Student: The target is rRNA adenine N(6)-methyltransferase.

Target sequence: MCFMVQREVADRLTAECGTRKYGRLTVNVAMTMQVEAVFDVPPTAFSPPPEVQSSMIYMQPKQLEEPDTVTAFAFSELVRLAFGNRRKTLKNSLAGLIDETNFLETGIDANLRAQNLSPENYMRLAHNSVLHNPRAREIFSNIR

Starting binder sequence: QRVLPIVVFTKDPESDLDFLDRLRRALEEEGFRVVFVMEPASDGDPESVRRAAEVYQEALRLYR

In silico complex, binder last:
């Protein structure tokens, strides 16, 4: 499927890890969707020129098995917490859900910030948190 | 809540509803109210892109 969207939204959807536009939206869609930038729509394609620029993007479903409901919820909550304060390290932003053991088992640097962790590694943290703590299923089910 | 129009080029819009619902939910978490405008699939030819740009701009004006 092709989409015409606001350029700012397209930039967030297609952002690379470590960049300014890489955020919660970027990570949340990356596990279920392939997203590719196609082109920016030139202002001359409009009459009159728009106040907000747009871009064409390509999106399609990923051919991956979805995580179970508890792991999917854990992923969403970890991403929400991490991007809730981009200035904090993951160690500090995730302190209520992720501890030193989880970081050690996944090999993820706890001193990274939210924008420096790939979507795949957010999923690895989520999976590890659920596997390492069987009570996590109850906790994450009750948060929603 | 910011209104976000999105022009969707698809061959079969009913088969895409689950995907579009998932996309809408992700954007709503960012504070957008999403409005999908459905258009026939195209090869990305210049005429189809131009028509989509007109539809997009019209949606922006309508939902301001």
């Amino acid at each position: 499927m092709c989409f015409m969207v606001q350029r700012e939204v397209a930039d967030r959807l297609t952002a690379e890890c470590g960049t300014r536009k890489y955020g919660r939206l970027t990570v949340n869609v990356a596990m279920t969707m392939q997203v590719e930038a196609v082109f920016d729509v030139p202002p001359t394609a409009f009459s009159p020129p728009p106040e907000v620029q747009s871009s064409m993007i390509y999106m399609q479903p990923k051919q991956l098995e979805e995580p179970d409901t508890v792991t999917a919820f854990a992923f969403s909550e970890l991403v929400r917490l991490a991007f809730g304060n981009r200035r904090k390290t993951l160690k500090n932003s995730l302190a209520g859900l992720i501890d030193e053991t989880n970081f050690l088992e996944t090999g993820i640097d706890a001193n990274l910030r939210a924008q420096n962790l790939s979507p795949e590694n957010y999923m690895r943290l989520a999976h590890n948190s659920v596997l390492h703590n069987p009570r996590a299923r109850e906790i994450f089910s009750n948060i929603r | 809540q910011r209104v976000l129009p999105i022009v969707v080029f698809t061959k079969d819009p009913e088969s895409d509803l689950d995907f579009l619902d998932r996309l809408r939910r992700a954007l709503e978490e960012e504070g957008f109210r999403v409005v999908f405008v459905m258009e026939p699939a195209s090869d990305g030819d210049p005429e189809s892109v131009r028509r989509a740009a007109e539809v997009y701009q019209e949606a922006l004006r309508l939902y301001r």

Tutor: All structures and effects on binding here are computer predictions, not laboratory measurements.

Student: What happens on changing the binder's Leu20 to Ser and Phe32 to Leu?

Tutor: Leu20, in the first helix, rests against target Phe3, and Phe32, in the second strand, against target Val9. Predicted binding is greatly reduced from the start. Both replacements only graze the target, so lost hydrophobic contact is the likely cause.

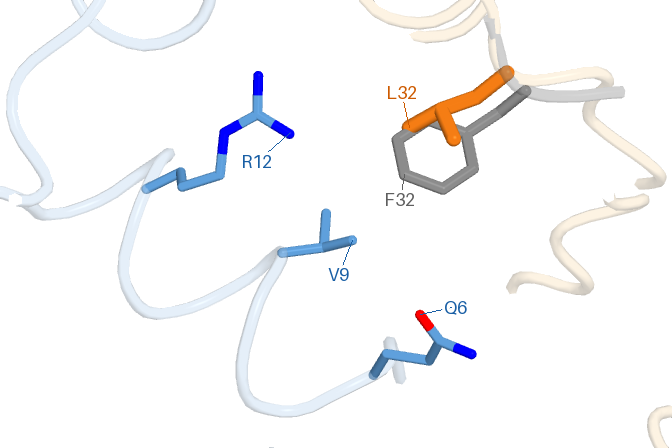
Binder Phe32 to Leu, with the old side chain gray, the new one orange, and target Gln6, Val9 and Arg12 blue. These views use one predicted model apiece and draw its polar contacts as dashes; the text counts only contacts that most of the models share.

Student: Back on the starting binder, what about Phe19 to His and Glu29 to Ala?

Tutor: In the first helix, Phe19 nestles among target Met1, Phe3, Met33, Met59, Gln60 and Pro61, while Glu29 forms a salt bridge with target Arg24 and a hydrogen bond with Asn28. The pair is predicted to weaken binding. The more polar histidine keeps only target Met33 and Pro61, and alanine cannot make glutamate's bonds. Either loss could matter.

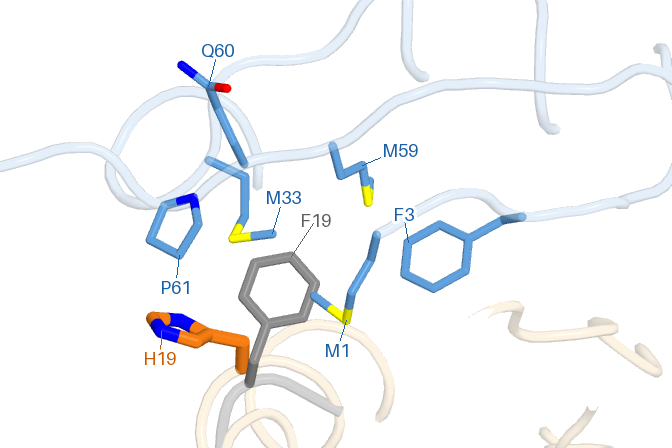
Binder Phe19 to His, with target Phe3, Met33, Met59 and Pro61.

Student: And Val7 to Phe with Ala53 to Trp?

Tutor: Val7, in the first strand, touches target Met4 and pairs with its backbone. Ala53, in the second helix, meets target Phe46. Predicted binding is reduced. The pairing survives and tryptophan adds target Pro50, but binder Ala52 and Gln57 lose packing, suggesting that the bulk displaces their helix.

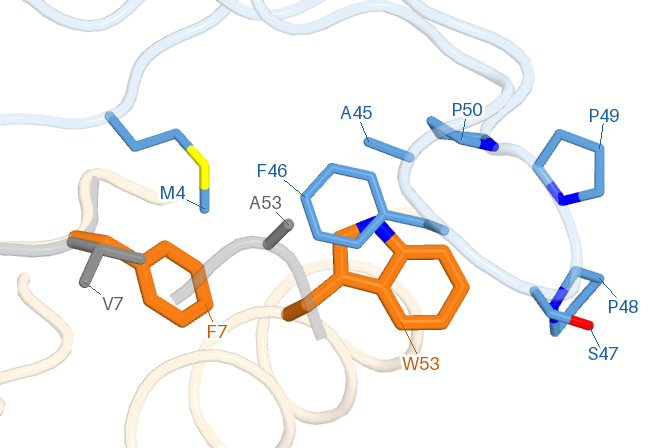
Binder Ala53 to Trp and Val7 to Phe, with target Met4, Phe46 and Pro50.

Student: How do Phe19 to Ala and Ala26 to Glu fare?

Tutor: Phe19 occupies that methionine-rich patch, while Ala26 only brushes target Leu25 and Val29. Predicted binding is essentially unchanged, so the starting design stays. Ala19 retains just target Met33, but Glu26 lies against target Asn28 and Val29, hydrogen bonding to the former. That gain may offset the missing ring.

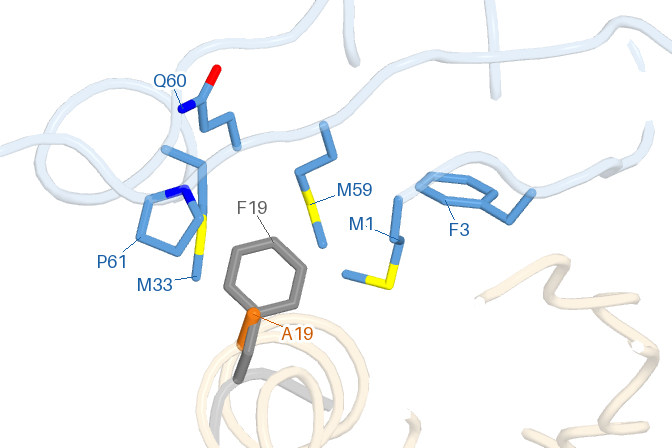
Binder Phe19 to Ala, with target Met1, Phe3, Met33 and Met59.

Student: What comes of Pro5 to Gly and Glu29 to Trp?

Tutor: Pro5, in the first strand, hardly reaches target Met4, and Glu29 bonds with target Arg24 and Asn28. Binding is predicted to weaken sharply. Trp29 has only a backbone hydrogen bond with target Arg24. Losing glutamate's bonds may hurt, and flexible glycine may loosen the strand.

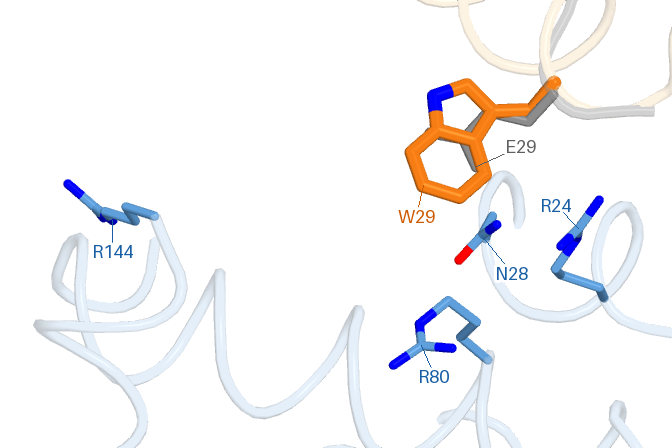
Binder Glu29 to Trp, with target Arg24 and Asn28.

Student: Suppose the changes are Arg2 to Ser, Arg22 to Phe and Arg64 to Lys?

Tutor: Arg2 pairs with target Glu8, Arg22 pairs with target Glu66 and touches Thr32, and the binder's terminal Arg64 has no lasting contact. This design reduces predicted binding. Phe22 meets target Val29 and Thr32, while Ser2 and Lys64 hold nothing steadily. The new packing perhaps fails to repay the lost salt bridges.

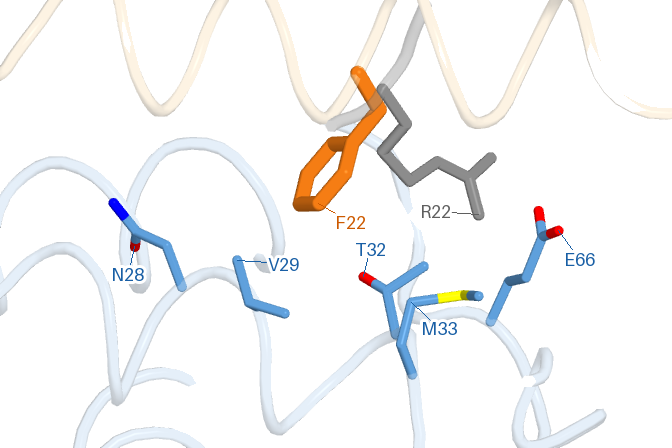
Binder Arg22 to Phe, with target Val29, Thr32 and Glu66.

Student: What about Phe19 to Trp, Arg22 to Tyr and Ala52 to Phe?

Tutor: Phe19 sits in its patch, Arg22 by target Thr32 and Glu66, and Ala52 against target Met4. Predicted binding is much reduced. Phe52 adds target Met56, but Tyr22 loses the salt bridge and Trp19 keeps only target Met33 and Pro61. Tryptophan's larger ring touches less, which suggests a poor fit.

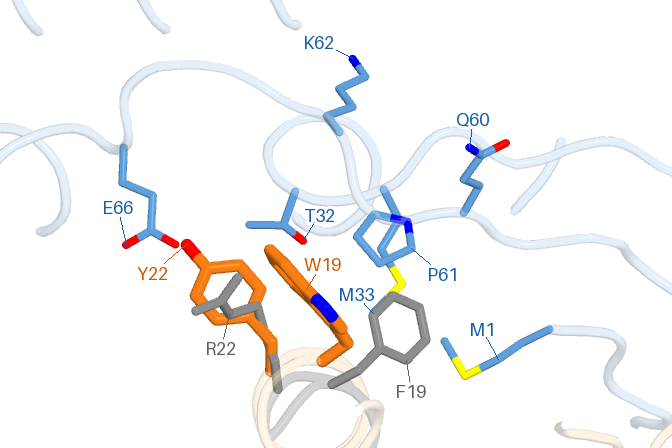
Binder Phe19 to Trp and Arg22 to Tyr, with target Thr32, Met33, Pro61 and Glu66.

Student: And Val8 to Met alongside Arg22 to Tyr?

Tutor: Val8, in the first strand, leans on target Phe3, and Arg22 on target Thr32 and Glu66. These changes are predicted to weaken binding. Met8 adds target Met1, and Tyr22 trades the salt bridge for contact with target Met33 and a hydrogen bond to the backbone of Asn28. The contacts do not clearly explain the decline.

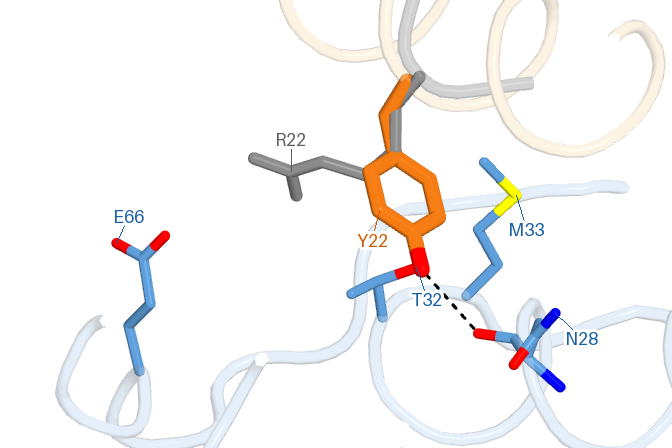
Binder Arg22 to Tyr, with target Asn28, Thr32, Met33 and Glu66.

Student: How does a design with Leu20 to Tyr, Arg22 to Phe and Ala52 to Trp do?

Tutor: Leu20 touches target Phe3, Arg22 target Thr32 and Glu66, and Ala52 target Met4. The result is reduced predicted binding. Tyr20 adds target Met1, Phe22 spans target Val29, Thr32 and Met33, and Trp52 leaves target Met4 for Phe39 and Met56. The rings reach more surface, but may disturb how the helices sit.

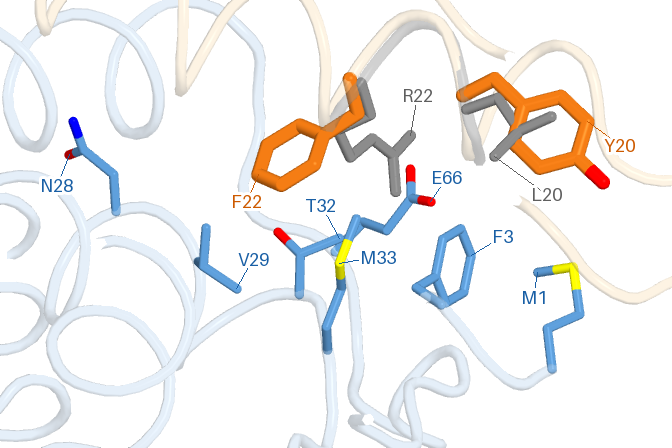
Binder Arg22 to Phe and Leu20 to Tyr, with target Met1, Phe3, Val29, Thr32 and Met33.

Student: What follows from Ile6 to Val, Glu30 to Trp and Gln57 to Tyr?

Tutor: Ile6 contacts target Phe3 and Val5. Glu30 pairs with target Arg12 and touches Leu25. Gln57 meets target Phe46 and hydrogen bonds to the backbone of Pro48. Predicted binding is reduced. Val6 keeps its partners, Trp30 replaces the salt bridge with packing, and Tyr57 hydrogen bonds to target Val52 and Ser54. These contacts single out no cause.

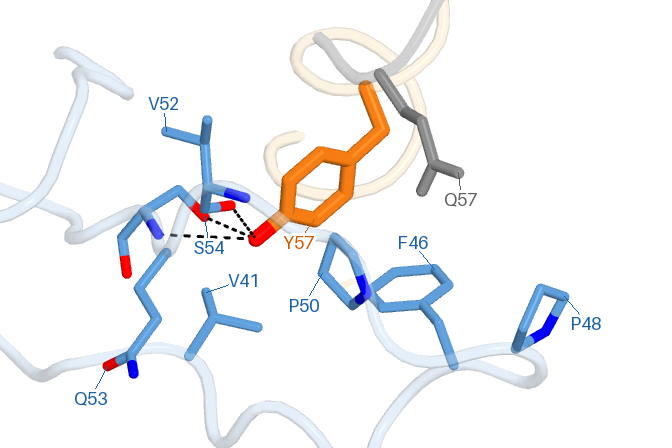
Binder Gln57 to Tyr, with target Phe46, Pro50, Val52 and Ser54.

Student: What about Ala26 to Ile and Tyr56 to Phe?

Tutor: Ala26 skims target Leu25 and Val29, and Tyr56, in the second helix, touches only target Met4. Predicted binding is improved, making this the best design so far. Ile26 settles against target Asn28 and Val29, and Phe56 against target Met4, Val5, Gln6, Val52 and Ser54. Isoleucine probably fills a gap, and shedding the hydroxyl may let the ring sit deeper, though neither change can be credited alone.

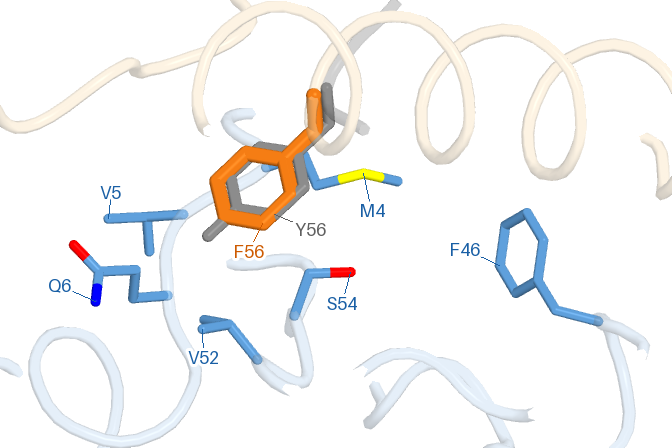
Binder Tyr56 to Phe, with target Met4, Val5, Gln6, Val52 and Ser54.

Student: Carrying Ile26 and Phe56 forward, what do Leu23 to Pro, Glu30 to Val and Gln57 to Arg do?

Tutor: Leu23 lies on target Phe3, Met33 and Met59. Glu30 now pairs with target Arg12 and Arg24, and Gln57 meets target Pro50 and the backbone of Val52. Predicted binding falls steeply. Pro23 loses target Phe3, Val30 makes no salt bridges, and Arg57 shifts to target Phe46 and Ser47. Proline is a likely contributor, since it interrupts a helix's hydrogen bonding.

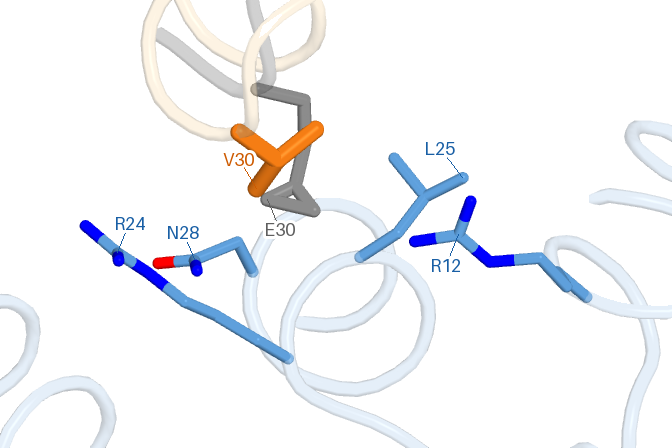
Binder Glu30 to Val, with target Arg12, Arg24 and Leu25.

Student: And Phe9 to Leu, Leu27 to Thr and Ala53 to Lys?

Tutor: Phe9, in the first strand, touches target Cys2 and Met56 and pairs with the cysteine's backbone. Leu27 covers target Leu25, and Ala53 target Met4 and Phe46. Together the changes are predicted to weaken binding greatly. Leu9 keeps its partners, but Thr27 scarcely reaches its own, and Lys53 leaves target Phe46 for Val41, Pro42 and Pro43. Polar side chains probably suit these greasy spots poorly.

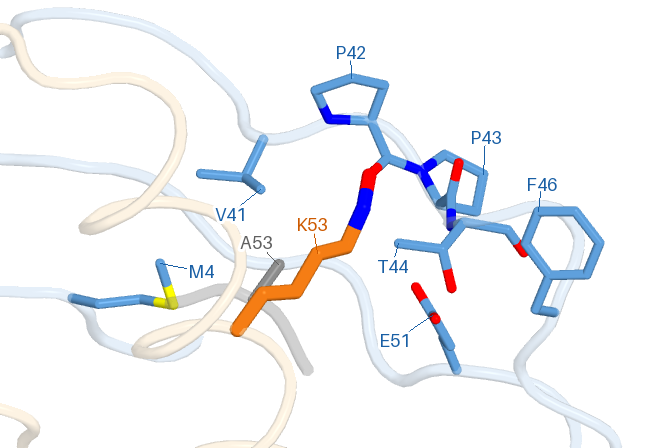
Binder Ala53 to Lys, with target Met4, Val41, Pro43 and Phe46.

Student: How about Ile6 to Tyr with Phe19 to Tyr?

Tutor: Ile6 rests on target Phe3 and Val5, and Phe19 in the methionine-rich patch. Predicted binding is strongly reduced. Tyr6 adds target Val9, but Tyr19 holds only target Met33 and Pro61, as histidine and tryptophan do. Since the design with Ala19 holds level, an ill-fitting ring may cost more than an absent one, although the accompanying changes blur that comparison.

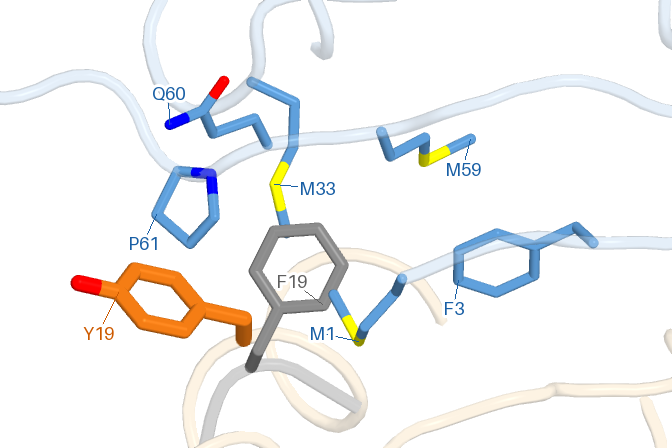
Binder Phe19 to Tyr, with target Phe3, Met33, Met59 and Pro61.

Student: What is the effect of Phe9 to Trp and Asp16 to Phe?

Tutor: Phe9 sits against target Cys2 and Met56, and Asp16, early in the first helix, against target Met1. There is a large reduction in predicted binding. Those contacts persist and Trp9 adds target Met4, which binder Ala52 loses. Crowding is possible, but the size of the drop is unexplained.

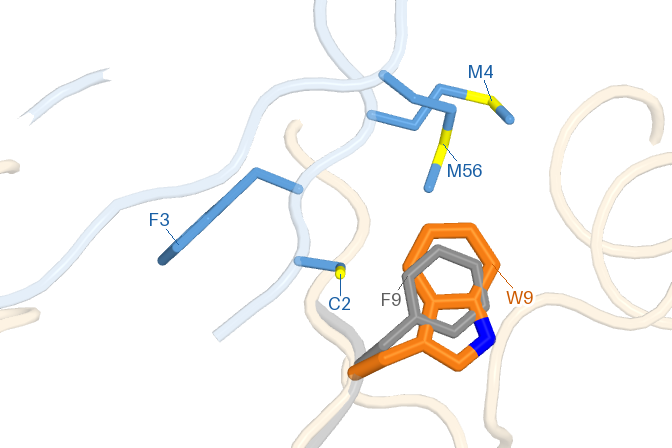
Binder Phe9 to Trp, with target Cys2, Met4 and Met56.

Student: And Phe9 to Tyr with Ala53 to Phe?

Tutor: Phe9 again starts on target Cys2 and Met56, and Ala53 on target Met4 and Phe46. Binding is predicted to weaken. Both positions keep their partners and Phe53 adds target Pro50, yet binder Val49 and Ala52 lose contact. As with tryptophan there, a ring at 53 may lever the helix away.

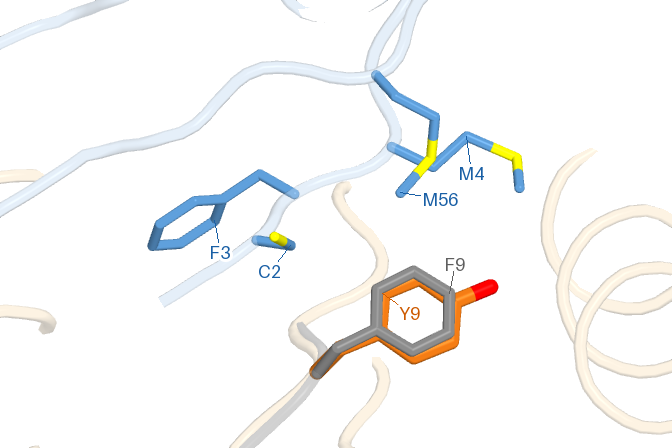
Binder Phe9 to Tyr, with target Cys2, Met4 and Met56.

Student: What happens with Leu17 to Arg, Leu23 to Ile and Glu30 to Phe?

Tutor: In the first helix, Leu17 has no stable target contact, Leu23 meets target Phe3, Met33 and Met59, and Glu30 bridges target Arg12 and Arg24 beside Leu25. The combination is predicted to strengthen binding and becomes the best design so far. Arg17 stays free, Ile23 keeps the same partners, and Phe30 lies across target Arg24, Leu25 and Asn28. That packing may outweigh the salt bridges lost at binder positions 30 and 22, but no change is tested alone.

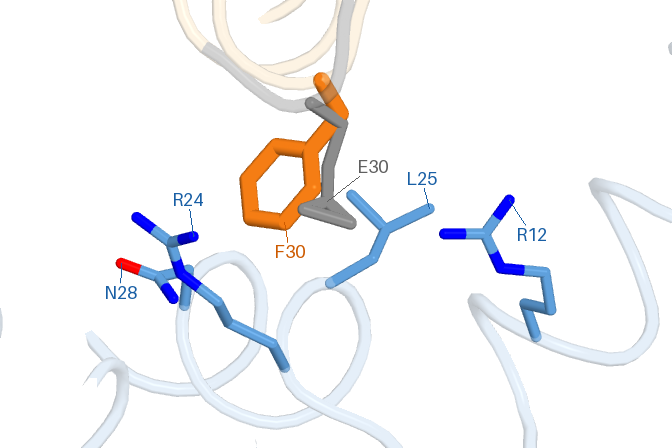
Binder Glu30 to Phe, with target Arg12, Arg24, Leu25 and Asn28.

Student: Keeping those too, what about Phe9 to Val and Glu39 to Ala?

Tutor: Phe9 contacts target Cys2 and Met56, while Glu39, in the second strand, has no regular target partner. Predicted binding is reduced. Val9 preserves the backbone pairing and both neighbours, and Ala39 remains unengaged. The contacts offer little explanation, though valine may fill the space less fully.

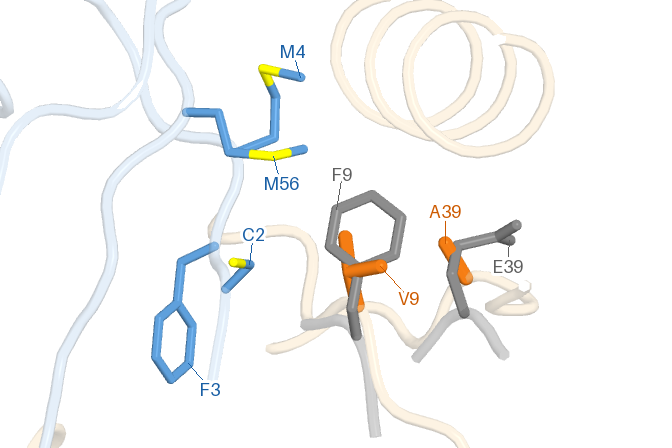
Binder Phe9 to Val and Glu39 to Ala, with target Cys2 and Met56.

Student: Which design is best overall?

Tutor: The one combining Leu17 to Arg, Leu23 to Ile, Ala26 to Ile, Glu30 to Phe and Tyr56 to Phe. Its predicted binding is improved over the start, and its interface is modelled with confidence.

Final binder sequence: QRVLPIVVFTKDPESDRDFLDRIRRILEEFGFRVVFVMEPASDGDPESVRRAAEVFQEALRLYR

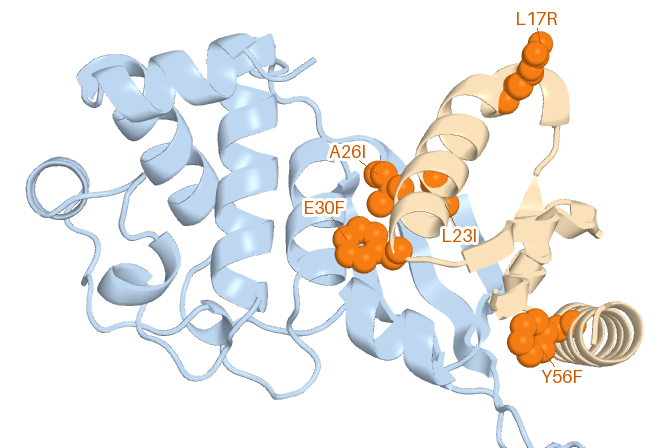
The final complex, with the target pale blue, the binder pale orange and side chains that differ from the start as orange spheres.

Student: So what does this target want from a binder?

Tutor: The predictions favor a strand whose Val7 and Phe9 pair with the backbone of target Met4 and Cys2, flanked by helices with snug hydrophobic side chains. In the first helix, they favor Phe19, Leu20 and Ile23 around target Phe3 and the nearby methionines, and Ile26, Leu27 and Phe30 along the target helix bearing Leu25, Asn28 and Val29. In the second, they favor small Ala52 and Ala53 against target Met4, with Phe56 reaching target Val5 and Val52.

Designs fare worse in the predictions with bulk at binder positions 52 or 53, polar residues at 20 or 27, proline at 23, other rings at 19, or replacements for Phe9. Because the changes come in groups, each preference is an inference, but fit appears to matter more than simply touching more of the target.